# Side-chain replacements in a minibinder against a DUF4276 family protein

The target was a DUF4276 family protein from a Verrucomicrobiota bacterium.

Target sequence: MSLFVECKPDETLAFALGVPRNDIEHANDIGRVCKQLSKRENTIGMVDEDPGSAKPPYFNSFKEQSREHGIRVLLDSQKNNRMIVLSPRLEEWLVQTTKSAGLRMTEHGFNGENGSRLHAEINHRLGSLQRLVEGLLAAQSPRLLRLKLLLTKR

Starting binder sequence: SKLSYPELEKLANRLAKEGKFREAIRALSRMLAMTPGDDGKALAARKRSLAKMSEYAQKRNEKEAAQ

All structures and binding changes were computed rather than measured, with outcomes reflecting how a prediction model rated each interface.

## The binder's second helix and its neighbors

The first mutant, Ser29Ile, replaced a serine in the binder's second helix that lay against the target's His108 and hydrogen-bonded to it. It scored far below the starting sequence, which remained the working design. The mutant could not be placed reliably on the target, so its contacts were unknown. Isoleucine has no hydroxyl to offer the histidine, and its branched bulk may also have crowded the site.

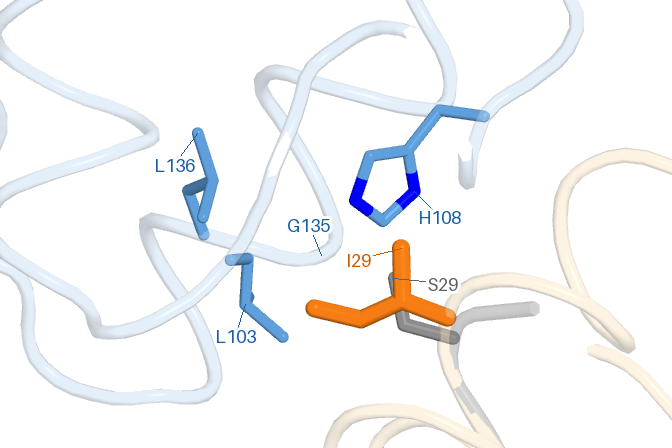
Ser29Ile, with the old side chain in gray, the new one in orange, and target residues Leu103, His108, Gly135 and Leu136 in blue. In every panel, a dashed line is a polar contact in that particular model; the description keeps to bonds found in a majority of the models.

One turn earlier in the helix, Ile25Arg changed a residue that rested on the target's Ala138 and Ala139. The replacement was predicted to impair binding severely and was dropped. No dependable complex emerged, but two alanines offer little to a long, charged side chain, which may explain the result.

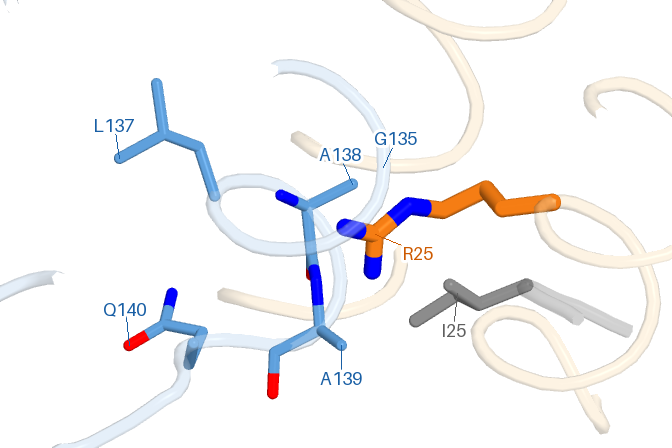
Ile25Arg, overlaid on the earlier design's pose, near target residues Ala138, Ala139 and Gln140.

Arg30Lys + Gly37Glu + Ser54Leu spanned the second helix, the following loop and the third helix. Arg30 had formed a salt bridge with the target's Glu107, Gly37 had grazed its Arg131, and Ser54 had hydrogen-bonded to its Gln140 and the backbone of its Ala138. The calculation strongly disfavored the combination, and it was set aside. The bound arrangement was uncertain. Disturbed polar contacts were a plausible cause, although no single replacement could be blamed.

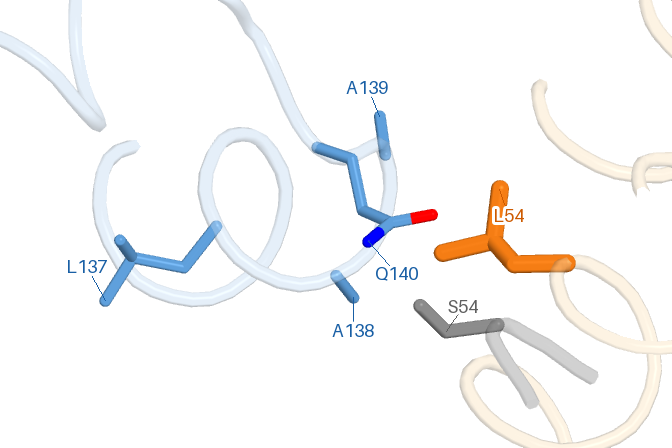
Ser54Leu beside target residues Leu137, Ala138, Ala139 and Gln140.

Ile25Arg + Ser29Gln + Thr35Tyr altered the binder's contacts with the target's alanine pair and His108, along with a loop threonine whose backbone hydrogen-bonded to the target's Arg131. This mutant scored far below the working design, which stayed unchanged. It gave no trustworthy model of the complex. Ile25Arg had been very costly alone and may have been enough to cause the drop, leaving the effects of the other two unresolved.

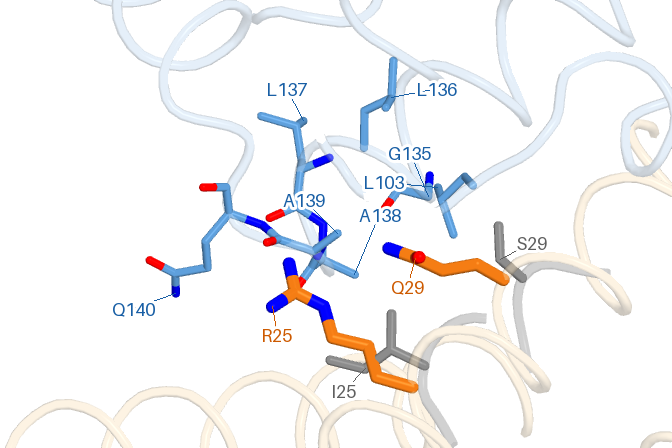
Ser29Gln and Ile25Arg, overlaid on the earlier design's pose, with target residues including Leu103, Ala138 and Ala139.

## The loop and the third helix

Lys47Glu reversed the charge of a third-helix residue that lay against the target's Glu134 and formed a salt bridge with it. The replacement was expected to enhance affinity, and the mutant became the working design.

Glu47 made no persistent target contact, and the binder shifted. Its Ser29 gained packing against the target's Leu103 and a backbone hydrogen bond to His108, while its Arg46 approached the target's similarly charged Arg131. The binder's Ile25 lost its packing on the alanine pair, and its Arg30 lost the salt bridge to the target's Glu107. Removing the attraction to Glu134 may have let the binder settle into a better overall fit, a reminder that a modelled salt bridge can be dispensable.

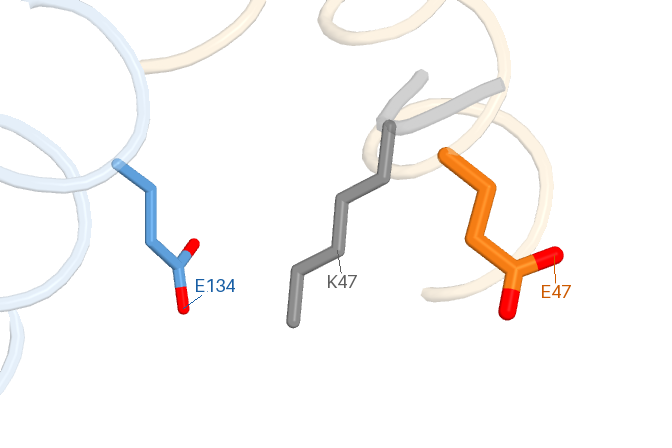
Lys47Glu and the target's Glu134.

In the loop, Pro36Glu replaced a proline that only brushed the target's Arg131. The mutant outperformed the working design in silico and was carried forward. Glu36 also made only glancing contact with Arg131, so the contacts did not explain the gain. A more flexible loop or a loose attraction to the arginine might have contributed.

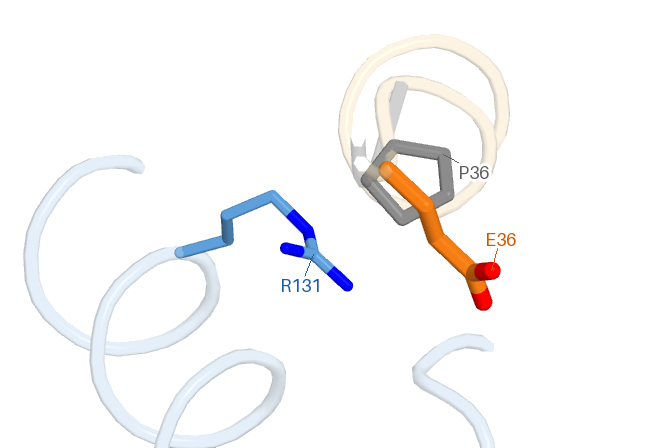
Pro36Glu and the target's Arg131.

Ser54Gln lengthened a third-helix side chain that now sat at the fringe of the target's Ala138 and Gln140. It scored about level with the working design and was not retained. Gln54 rested against Ala138, and their backbones shared a hydrogen bond. These added contacts apparently brought little net benefit.

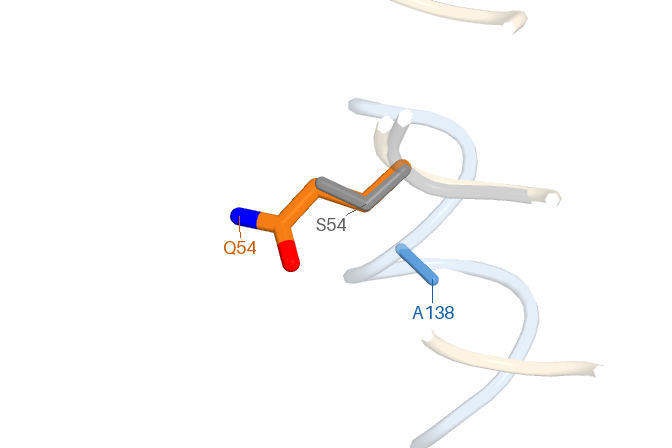
Ser54Gln beside the target's Ala138.

Glu36Leu + Ala42Val + Glu47Lys changed the loop again, enlarged a third-helix alanine and restored the original lysine. Glu36 had skimmed the target's Arg131, while Ala42 and Glu47 had no stable target partners. The combination was predicted to improve binding and became the working design.

Leu36 packed against the target's Gly127, whereas Val42 and Lys47 made no lasting contact, so the original salt bridge did not return. Glycine leaves its backbone exposed, offering a surface that leucine can cover. That was a plausible source of the gain, but the three replacements were not tested separately.

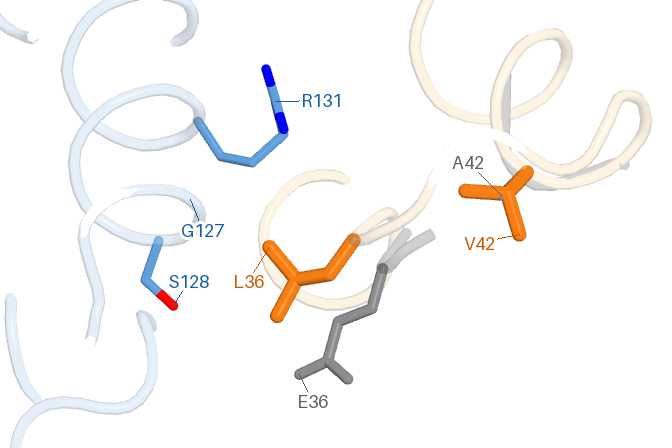
Glu36Leu and Ala42Val with target residues Gly127, Ser128 and Arg131.

## Around the target's Arg131

Arg46Tyr removed a positive charge from the binder's third helix, where Arg46 lay against the target's equally positive Arg131. It was expected to reduce affinity sharply, and Arg46 was kept. No reliable placement was found for the mutant. Arginines can stack their flat guanidinium groups despite sharing a charge, so the original pairing may have been more useful than it looked.

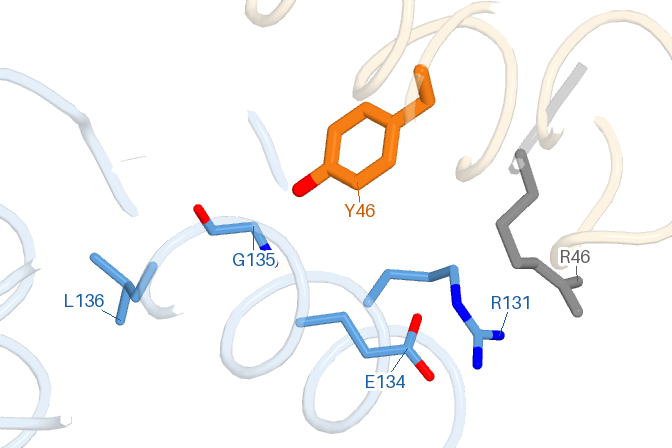
Arg46Tyr, overlaid on the earlier design's pose, near target residues Arg131, Glu134 and Gly135.

Thr35Ile + Val42Ala + Glu62Ala changed a loop residue in marginal contact with the target's Arg131 and two third-helix residues without consistent target contacts. The mutant underperformed badly in silico and was discarded. Ile35 remained at the edge of Arg131. The binder's Leu50, Met53 and Ser54 gained contacts with the target's Ala138, but its Leu32 and Leu36 lost their packing on the target's Arg131 and Gly127, respectively. Packing near the loop may have mattered more than those gains, though the responsible replacement was unclear.

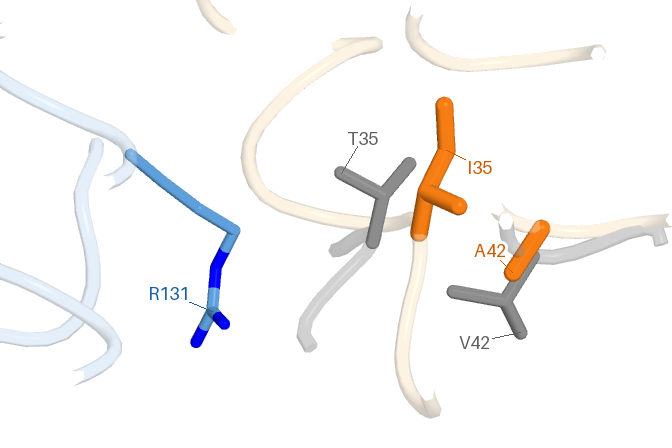
Thr35Ile and Val42Ala with the target's Arg131.

## Along the target from Arg131 to Gln140

Asn61Ser shortened a third-helix residue that hydrogen-bonded to the target's Gln140. The calculation heavily disfavored it, so Asn61 stayed. The mutant's position on the target was too uncertain to interpret, but serine may have been too short to preserve the bond.

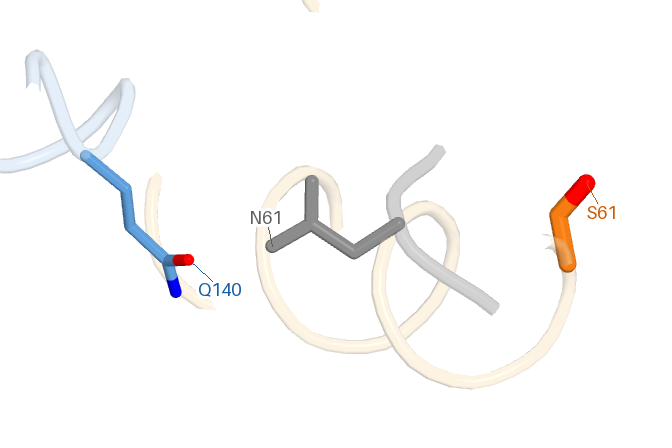
Asn61Ser, overlaid on the earlier design's pose, with the target's Gln140.

In Ile25Leu + Leu50Phe + Ser54Ala, the firmest old contact was Leu50 against the target's Glu134. Ile25 had only grazed the target's Leu103 and Ala139, and Ser54 its Ala138 and Gln140. The mutant scored below the working design and was not adopted.

Phe50 spanned Glu134 and Ala138, while Leu25 and Ala54 lightly touched Leu103 and Ala138, respectively. The binder's Arg26, Leu32 and Met53 also gained packing, in turn, on the target's Glu107, Glu134 and Ala138. These added contacts did not explain the decline, and no replacement could be singled out.

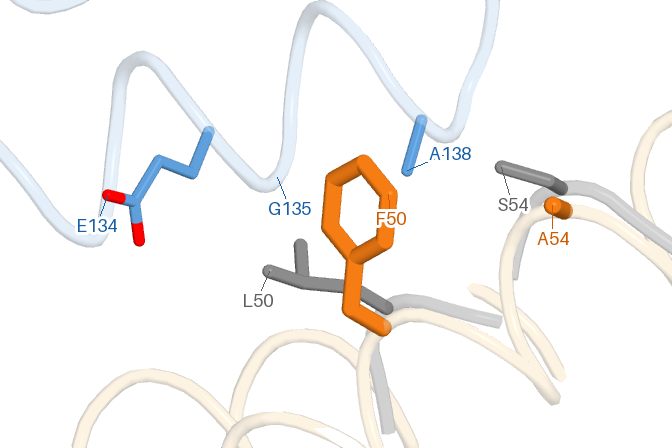
Leu50Phe and Ser54Ala with target residues Glu134, Gly135 and Ala138.

Arg46Phe put a nonpolar ring in place of the binder arginine lying against the target's Arg131. Binding was predicted to be greatly impaired, and the working design stood. As with tyrosine, no credible complex was obtained. The shared outcome suggested that tyrosine's hydroxyl had not been the problem, and that a rigid ring substituted poorly for arginine's flexible reach and polar tip.

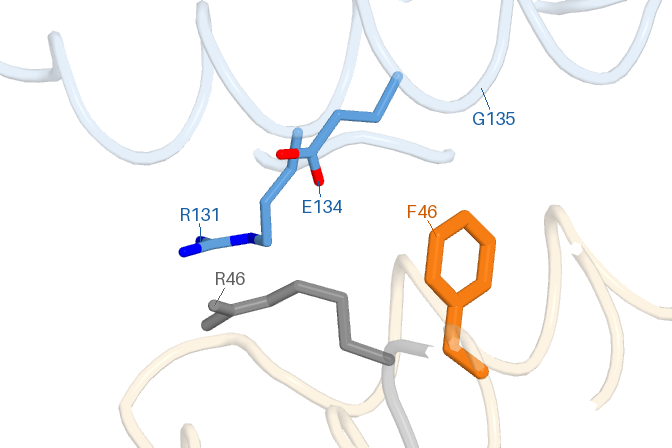
Arg46Phe near target residues Arg131, Glu134 and Gly135.

Gln58His exchanged a third-helix glutamine that had hydrogen-bonded to the target's Gln140 at the start but now only brushed it. Predicted affinity was essentially unchanged, and Gln58 was retained. His58 touched Gln140 just as lightly, consistent with a position that contributed little in this pose.

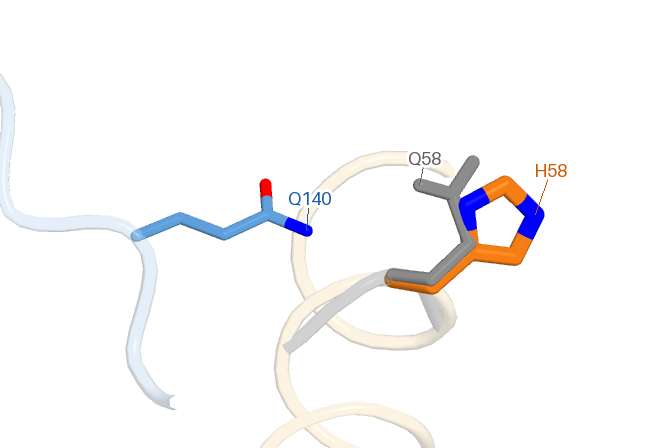
Gln58His and the target's Gln140.

Ser54Glu introduced a negative charge where serine made faint contact with the target's Ala138 and Gln140. The calculation neither favored nor disfavored it, so Ser54 remained. Glu54 leaned on Ala138, as glutamine had. The site seemed to accommodate longer polar side chains without rewarding them.

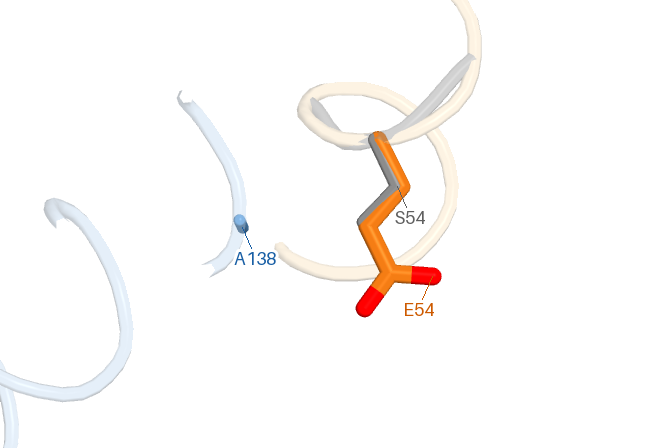
Ser54Glu beside the target's Ala138.

Leu50Tyr placed an aromatic side chain where the binder's leucine met the target's Glu134. It scored far below the working design and was rejected. Tyr50 contacted both Glu134 and Ala138, which also gained packing from the binder's Leu32 and Met53, respectively. The binder's Arg26 no longer sat close to the target's like-charged Arg104. None of this accounted for the loss, although the decline of the mutant containing Leu50Phe also fitted the idea that a ring suited this site less well than leucine.

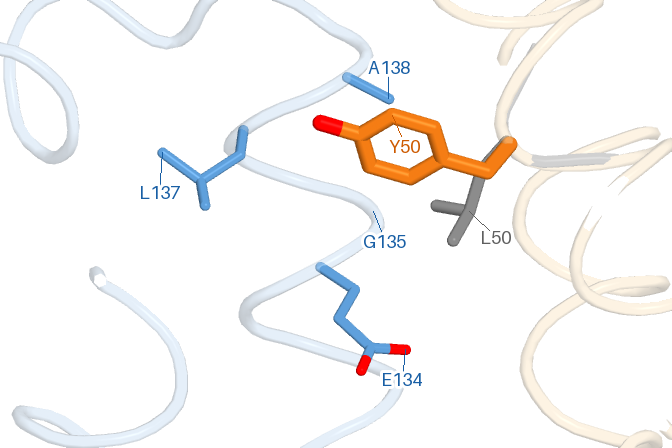
Leu50Tyr with target residues Glu134, Gly135, Leu137 and Ala138.

## The interface as a whole

The best design came from the Glu36Leu + Ala42Val + Glu47Lys mutant. Because position 47 had reverted, it differed from the start only by Pro36Leu + Ala42Val. It scored far above the starting design, and its interface was predicted with confidence.

Final binder sequence: SKLSYPELEKLANRLAKEGKFREAIRALSRMLAMTLGDDGKVLAARKRSLAKMSEYAQKRNEKEAAQ

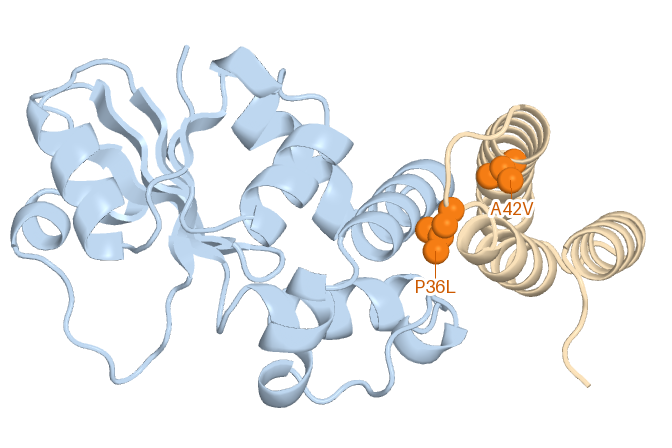
The final complex, with the target in pale blue, the binder in pale orange, and side chains that differ from the start as orange spheres.

The predictions favored a binder that engaged the target with two helices and their connecting loop. In the second helix, Arg26 supplied a positive partner for the target's Glu107, with Arg30 packed against the same glutamate. Small, polar Ser29 fitted against the target's Leu103 and hydrogen-bonded to its His108, which the binder's Ala33 also touched. Nonpolar Leu32 and the loop's Leu36 covered the target's Arg131 and Gly127, respectively.

In the third helix, the calculation preferred arginine at 46 against the target's Arg131, leucine at 50 against its Glu134, and asparagine at 61 to reach its Gln140. The binder's Met53 and Ala57 added nonpolar packing from the target's Gly135 to Gln140, and its Arg60 hydrogen-bonded to the backbone of the target's Ala139. Binder positions 54 and 58 tolerated the polar alternatives tried.

The predictions argued against aromatic rings at binder positions 46 and 50, serine at 61 and, in the starting pose, isoleucine at 29 or arginine at 25. Neither adding contacts around the target's Ala138 nor removing a like-charge pairing was enough to improve predicted binding.